Researcher: The target is Mobile element protein from Hyphomicrobiales, possibly just one domain of it.

Target sequence: MPTSSCYGLSPTNEEERIYLESLIREDFERCHPDDTFDDLKRRASFSKEDKGLLRDWMAVAARRAAADPARTSRLTTAA

Starting nanobody, numbered sequentially: QVQLQESGGGLVQPGGSLTLSCAASGYPFSDLDLGWFRQAPGKENEGVAAILGYRGRTTYADSVKGRFTISRDNAKDTVYLRMNSLKPEDTAIYYCASLTLSGPGSVLKLYWGQGTQVTVSS

Predicted structure:
Amino acid sequence: MPTSSCYGLSPTNEEERIYLESLIREDFERCHPDDTFDDLKRRASFSKEDKGLLRDWMAVAARRAAADPARTSRLTTAA
Amino acid sequence: QVQLQESGGGLVQPGGSLTLSCAASGYPFSDLDLGWFRQAPGKENEGVAAILGYRGRTTYADSVKGRFTISRDNAKDTVYLRMNSLKPEDTAIYYCASLTLSGPGSVLKLYWGQGTQVTVSS
Repeated sequence: MPTSSCYGLSPTNEEERIYLESLIREDFERCHPDDTFDDLKRRASFSKEDKGLLRDWMAVAARRAAADPARTSRLTTAA
Repeated sequence: QVQLQESGGGLVQPGGSLTLSCAASGYPFSDLDLGWFRQAPGKENEGVAAILGYRGRTTYADSVKGRFTISRDNAKDTVYLRMNSLKPEDTAIYYCASLTLSGPGSVLKLYWGQGTQVTVSS
């Protein structure tokens, strides 16, 4: 994966969203074989149930991102 | 470039019915995921109903479930919103929108029509 600096002109929330979704998309679709994550994203503007489901899966993604050693080393920000 | 044209709005009494139409052009219709949104004065936009994908799956906001029906006619490239049991709270400008995932990361983008006014009043 390419490394990006977090200090200057780092990529936007869009790249973070792509990464987060990659951590959970396959599992979501395995758990919901008649659905896709993209269709959940479309439905989340309408029903509270789907909005909540999307929020919950993105929280799983965020926890996985925090535990990902490859992602941690790519961020390179001094602590 | 998809173009969407809403029609069918108007003034109706509480308890009445109205059907909105959204004609689509400039993109293959069978590939579109389409939805209706509304905005009442002083309120944020609210998703109302959508019809998704090749199977025509539908979803509805809780506030309209059981009263509104979304459908599509692929021969006419048109989506309909049949609204029954209308209430004053349904008064709003109603917009048809495509629910397109585009760009890096499949970001949901909404391409809007011009809107049609629905007024429910005695």

Modeller: All structures and outcomes here are computed predictions, not measurements, and real binding may differ.

Researcher: The first round changes the nanobody's glycine 35 to methionine in CDR1 and leucine 52 to tryptophan in CDR2. What happens?

Modeller: The pair is expected to reduce affinity. Gly35 originally grazes the target's Phe46, and Leu52 rests against its Arg42 and Arg43. The variant has no reliable placement. Both side chains grow, so crowding is plausible, but we keep the starting design as the baseline without knowing which is responsible.

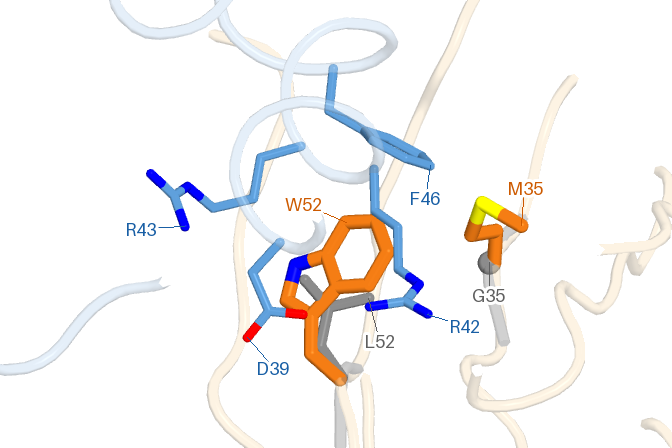
Leucine 52 to tryptophan and glycine 35 to methionine near target Asp39, Arg42, Arg43 and Phe46, with old side chains gray, new ones orange and target residues blue. Here and below, any dashes link polar atoms that lie close in one sampled model; the text counts only contacts that most of the models share.

Researcher: What about tyrosine 54 to arginine in CDR2, with leucine 101 to isoleucine in CDR3?

Modeller: Computed binding goes up, and this becomes the baseline. Ile101 lies against the target's Asp38 and Arg42 just as leucine does, while neither residue at 54 makes a lasting contact here. Added positive charge might suit the target's acidic stretch around Asp34 and Asp35, but the contacts don't explain the gain.

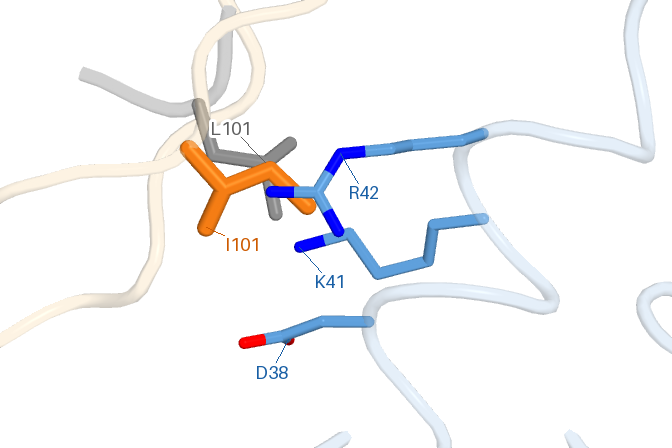
Leucine 101 to isoleucine beside target Asp38, Lys41 and Arg42.

Researcher: Next come glycine 35 to aspartate and, in CDR3, glycine 105 to isoleucine.

Modeller: That ranks far worse, so neither stays. Gly35 skims the target's Phe46, and Gly105 skims its Arg17, Ile18 and Glu21. The variant's position is uncertain. A charge beside an aromatic ring could be costly, as could a branched side chain in a flexible loop.

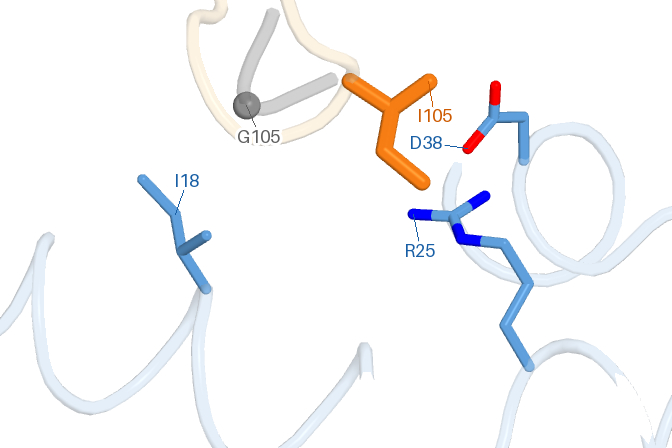
Glycine 105 to isoleucine, with target Ile18, Arg25 and Asp38.

Researcher: And isoleucine 101 to glutamine with serine 106 to lysine, both in CDR3?

Modeller: These are expected to reduce affinity sharply and are dropped. In the baseline, Ile101 meets the target's Asp38 and Arg42, and the backbone of Ser106 hydrogen-bonds to its Lys41. No dependable complex emerges afterward. Glutamine may give up nonpolar contact, and lysine may be repelled by that basic patch.

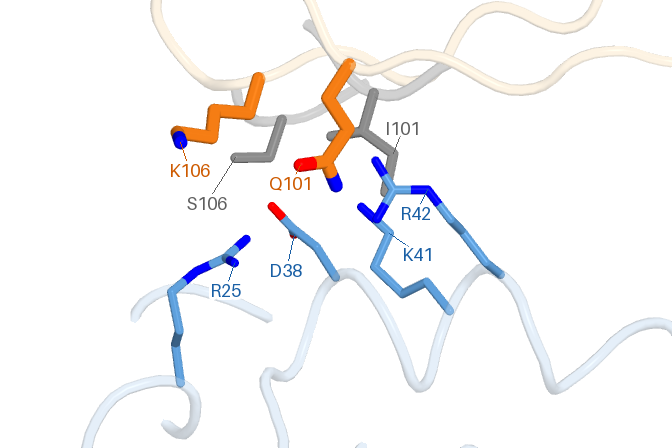
Isoleucine 101 to glutamine and serine 106 to lysine among target Arg25, Asp38, Lys41 and Arg42.

Researcher: How does threonine 59 to tyrosine in CDR2 fare with glycine 105 to methionine?

Modeller: Computed binding goes down steeply, leaving the baseline as it is. Thr59 sits against the target's Arg43 and Phe46, while Gly105 only brushes the surface near Ile18. Either larger replacement might not fit, though the predicted arrangement is too uncertain to show a clash.

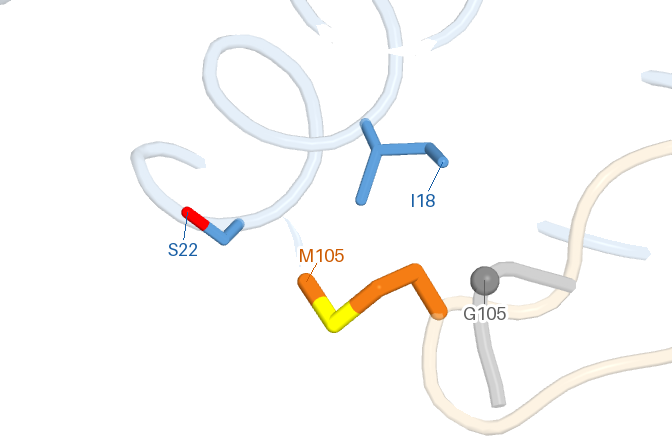
Glycine 105 to methionine near target Ile18 and Ser22.

Researcher: Now serine 106 to glycine and leucine 110 to phenylalanine, both in CDR3.

Modeller: Together they are expected to enhance affinity, and both enter the baseline. Gly106 keeps the hydrogen bond to the target's Lys41, which uses the backbone and needs no side chain. Phe110 lightly touches target Ser45, where leucine has no consistent contact. The nanobody's Gln39 also gains contact with target Pro2 and hydrogen bonds to Thr3. Glycine may let the loop settle more easily, but neither substitution is isolated.

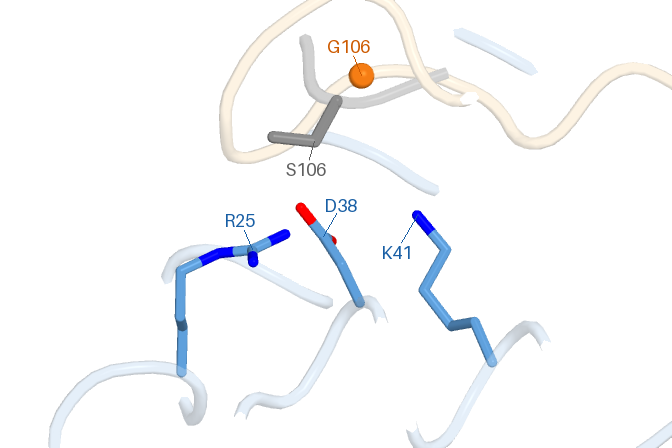
Serine 106 to glycine, with target Arg25, Asp38 and Lys41.

Researcher: What of glycine 105 to serine with valine 107 to alanine, in the same loop?

Modeller: It ranks about the same, so the baseline stands. Gly105 now has a backbone hydrogen bond to the target's Asp38; serine trades it for one to Arg17 and leans on Ile18. Ala107 loses valine's contact with target Glu14 and Ile18, only grazing Arg17. Elsewhere, the nanobody's Pro104 gains a backbone bond to target Arg25, while its Glu44 and Leu108 let go of target Ser5 and Lys41, respectively. Gains and losses seem to cancel.

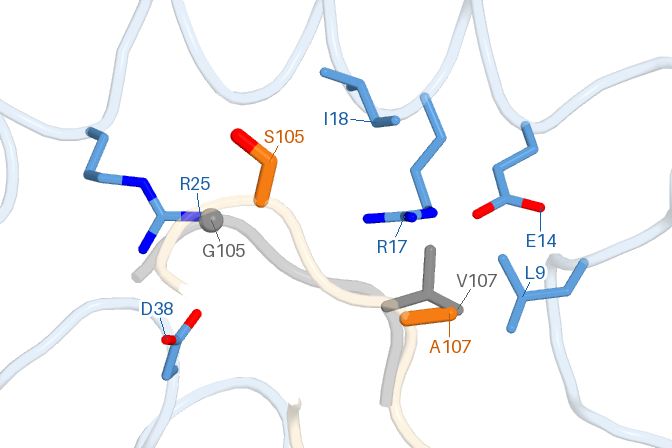
Glycine 105 to serine and valine 107 to alanine near target Glu14, Arg17, Ile18 and Asp38.

Researcher: Suppose we change leucine 52 to phenylalanine and, in CDR3, leucine 108 to phenylalanine.

Modeller: The design ranks much worse and is set aside. Both leucines lie against the target's Arg42, with Leu108 also reaching Lys41. Aromatic rings can stack on arginine, yet this variant finds no convincing fit. Perhaps the space around Arg42 cannot take a rigid ring at one or both positions.

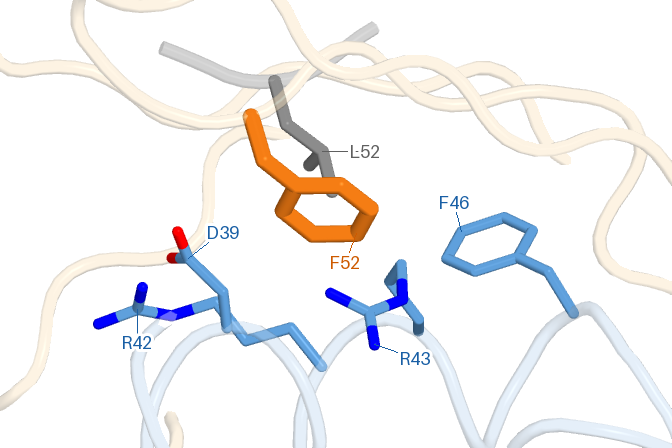
Leucine 52 to phenylalanine beside target Asp39, Arg42, Arg43 and Phe46.

Researcher: What follows from glycine 35 to tyrosine with isoleucine 101 to leucine?

Modeller: Computed binding goes down a long way, and both are discarded. Gly35 just reaches the target's Phe46 and Ile101 covers its Asp38 and Arg42, but the variant cannot be placed with confidence. Leucine makes those same contacts in the starting design, so tyrosine is the likelier culprit. With methionine and aspartate also appearing in poorer designs, position 35 may have little room for any side chain.

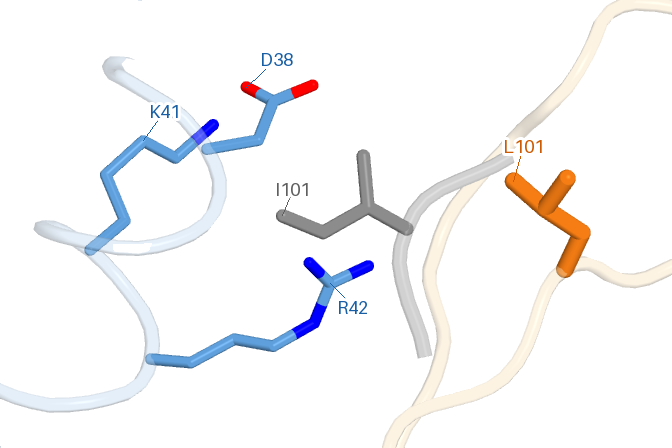
Isoleucine 101 to leucine next to target Asp38, Lys41 and Arg42.

Researcher: Then leucine 99 to isoleucine and leucine 108 to aspartate, both in CDR3?

Modeller: This is expected to reduce affinity greatly, so the leucines remain. Leu99 touches the target's Arg42 and Phe46 and hydrogen-bonds to Arg42 through its backbone. Leu108 lies along target Lys41 and Arg42. Aspartate would complement their charges, but no trustworthy complex forms. Nonpolar contact with their long stems may matter more, or isoleucine's branching may disturb position 99.

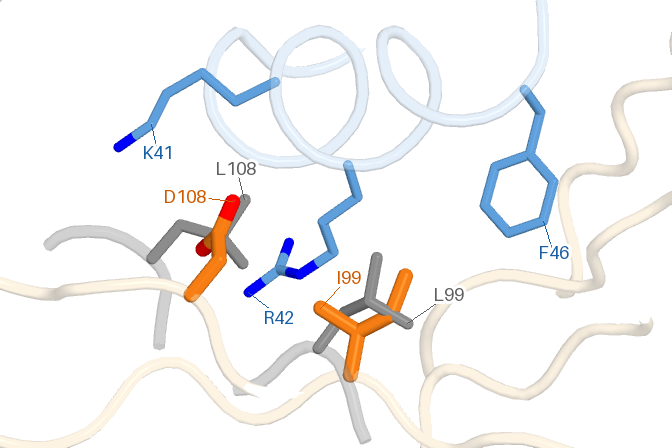
Leucine 99 to isoleucine and leucine 108 to aspartate around target Lys41, Arg42 and Phe46.

Researcher: How about aspartate 33 to alanine in CDR1, with leucine 99 to phenylalanine?

Modeller: It ranks far worse and isn't kept. Asp33 forms a salt bridge with the target's Arg42, which alanine cannot do, and phenylalanine adds bulk where Leu99 meets Arg42 and Phe46. The new binding geometry is unresolved, but both substitutions plausibly loosen the hold on that arginine.

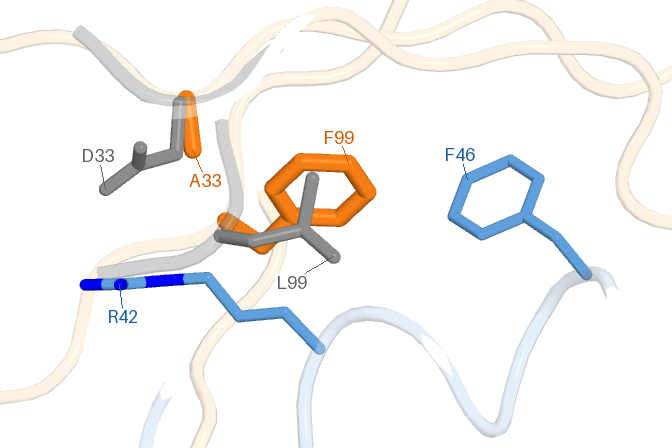
Leucine 99 to phenylalanine and aspartate 33 to alanine by target Arg42 and Phe46.

Researcher: Next are glycine 53 to lysine in CDR2 and proline 104 to isoleucine in CDR3.

Modeller: Computed binding goes up, giving a new baseline. Pro104 only skims the target's Asp38, whereas Ile104 rests against its Arg25. Position 53 has no persistent contact before or after. Nearby, however, the nanobody's Arg55 gains a salt bridge to target Asp34 and Leu52 reaches target Asp39, though its Glu44 loses the bond to target Ser5. The gain could come from isoleucine's nonpolar surface, a more positive CDR2, or both.

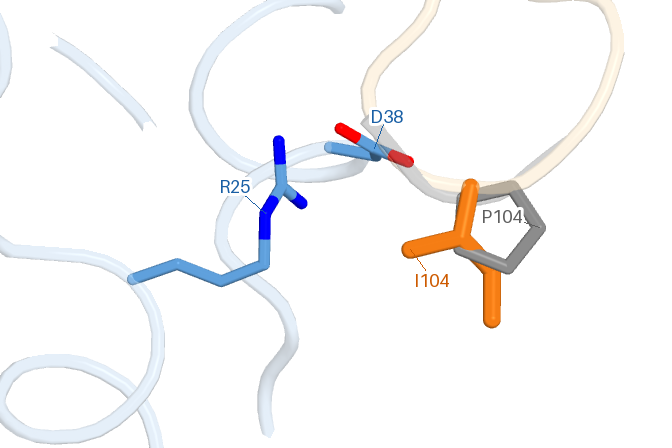
Proline 104 to isoleucine, with target Arg25 and Asp38.

Researcher: And alanine 50 to valine in CDR2, alongside leucine 108 to glutamine?

Modeller: That ranks much worse, so neither carries forward. Val50 still meets the target's Phe46, and Gln108 still meets its Arg42. The losses lie elsewhere: the nanobody's Thr59 leaves target Phe46, Ile104 leaves Arg25, and the Gly105 backbone bond switches from Asp38 to Lys41. Extra bulk at 50 or polarity at 108 may shift the whole fit.

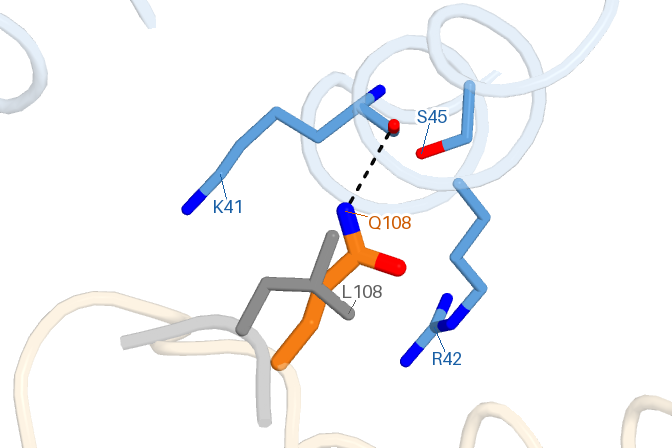
Leucine 108 to glutamine beside target Lys41, Arg42 and Ser45.

Researcher: What do leucine 52 to glutamine and isoleucine 101 to histidine do?

Modeller: They are expected to reduce affinity severely and are left out. Leu52 spans the target's Asp39, Arg42 and Arg43, and Ile101 its Asp38 and Arg42. With these polar replacements, the prediction settles on no clear arrangement. Although the surface is charged, it appears to favor aliphatic partners here.

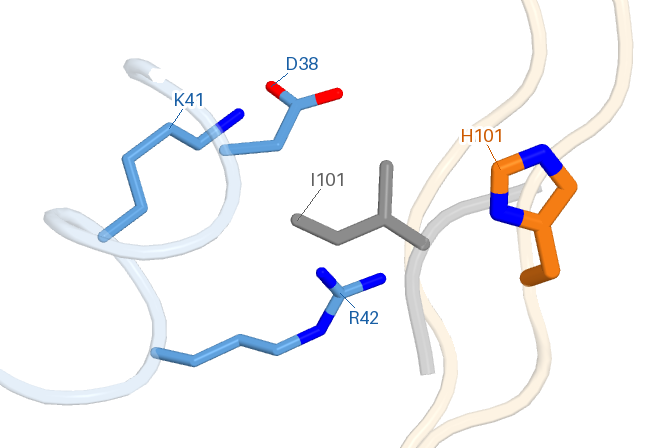
Isoleucine 101 to histidine near target Asp38, Lys41 and Arg42.

Researcher: Consider glycine 105 to threonine with phenylalanine 110 to isoleucine.

Modeller: Computed binding goes down, and the baseline holds. Thr105 touches the target's Glu14 but lacks glycine's backbone bond to Asp38, and Ile110 loses the faint contact with target Ser45. The nanobody's Ile104 and Val107 also leave target Arg25 and Glu14, respectively. New contacts from its Arg55 to target Asp34 and Ile101 to Lys41 apparently don't compensate for what looks like a displaced loop.

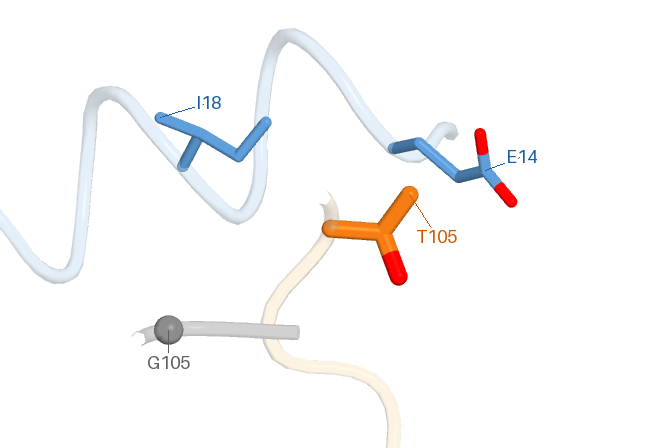
Glycine 105 to threonine, with target Glu14 and Ile18.

Researcher: What about aspartate 33 to glutamine and leucine 52 to tyrosine?

Modeller: The pair ranks far worse and is not adopted. Glutamine would relieve possible repulsion between Asp33 and the target's Asp39, but sacrifices the salt bridge to Arg42. Tyrosine puts a ring where Leu52 fits against target Asp39, Arg42 and Arg43. Either could hurt, and the variant's placement is too doubtful to say which.

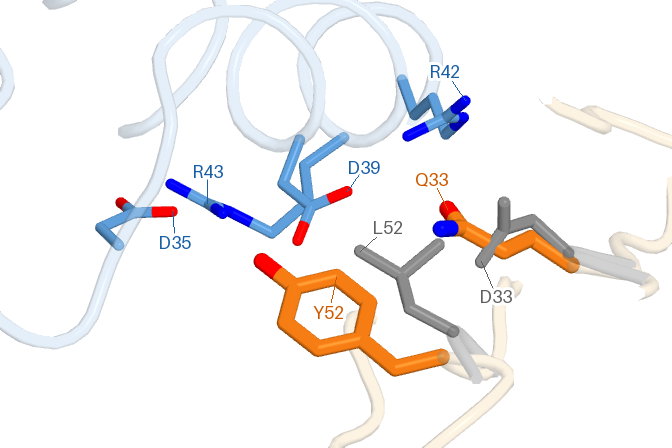
Leucine 52 to tyrosine and aspartate 33 to glutamine among target Asp35, Asp39, Arg42 and Arg43.

Researcher: How do glycine 105 to serine and valine 107 to alanine fare on the present baseline?

Modeller: Computed binding is essentially unchanged, so they aren't kept. Ser105 gives up the backbone bond to the target's Asp38 and hydrogen-bonds to Glu14 and Arg17 instead. Ala107 loses target Glu14 and just brushes Arg17. The nanobody's Gly106 gains a backbone bond to target Arg17, while Ile104 leaves Arg25. The loop seems to have an alternative, comparable fit.

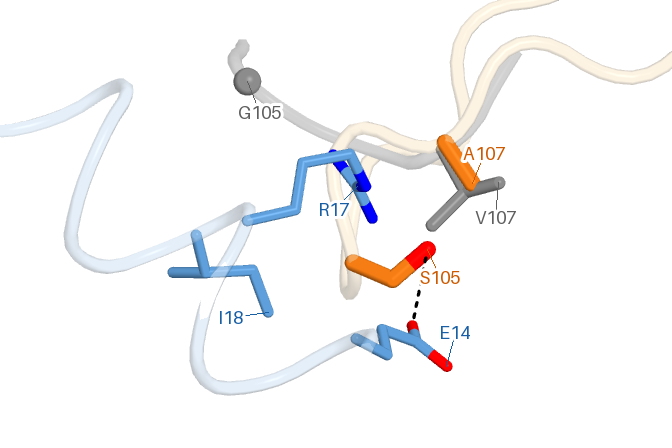
Glycine 105 to serine and valine 107 to alanine beside target Glu14, Arg17 and Ile18.

Researcher: Which design comes out best overall?

Modeller: The current baseline, which ranks far better than the start and has a confidently predicted interface. It carries Lys53, Arg54, Ile101, Ile104, Gly106 and Phe110.

Final sequence: QVQLQESGGGLVQPGGSLTLSCAASGYPFSDLDLGWFRQAPGKENEGVAAILKRRGRTTYADSVKGRFTISRDNAKDTVYLRMNSLKPEDTAIYYCASLTISGIGGVLKFYWGQGTQVTVSS

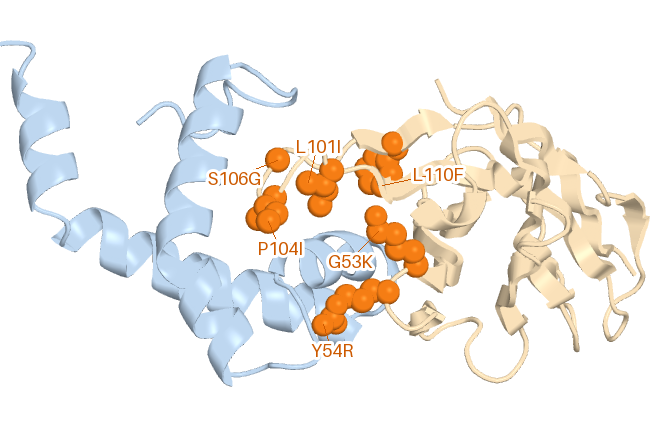
The final complex, with the target pale blue, the nanobody pale orange and side chains that differ from the start as orange spheres.

Researcher: What does this target want from a binder?

Modeller: The predictions favor a close fit around the target's helical Arg42 and Phe46. Arg42 takes a salt bridge from the nanobody's Asp33 and aliphatic contact from Leu52, Leu99, Ile101 and Leu108. Phe46 meets the nanobody's framework Phe37, along with Leu99 and the small Ala50 and Thr59.

A positive CDR2 appears to suit the target's acidic loop. In the final model, the nanobody's Arg55 and Arg57 form salt bridges with target Asp34 and Asp35, respectively, and its Arg54 bonds to the Asp34 backbone. In CDR3, the predictions favor Ile104 against target Arg25, and glycines at 105 and 106 whose backbones bond to target Asp38 and Lys41. Serine at 105 is tolerated alongside alanine at 107.

They disfavor adding a side chain at 35, anything larger than serine at 105, losing the charge at 33, and aromatic or polar replacements for the aliphatic residues around target Arg42. Because every substitution comes paired with another, these preferences for individual positions remain inferences.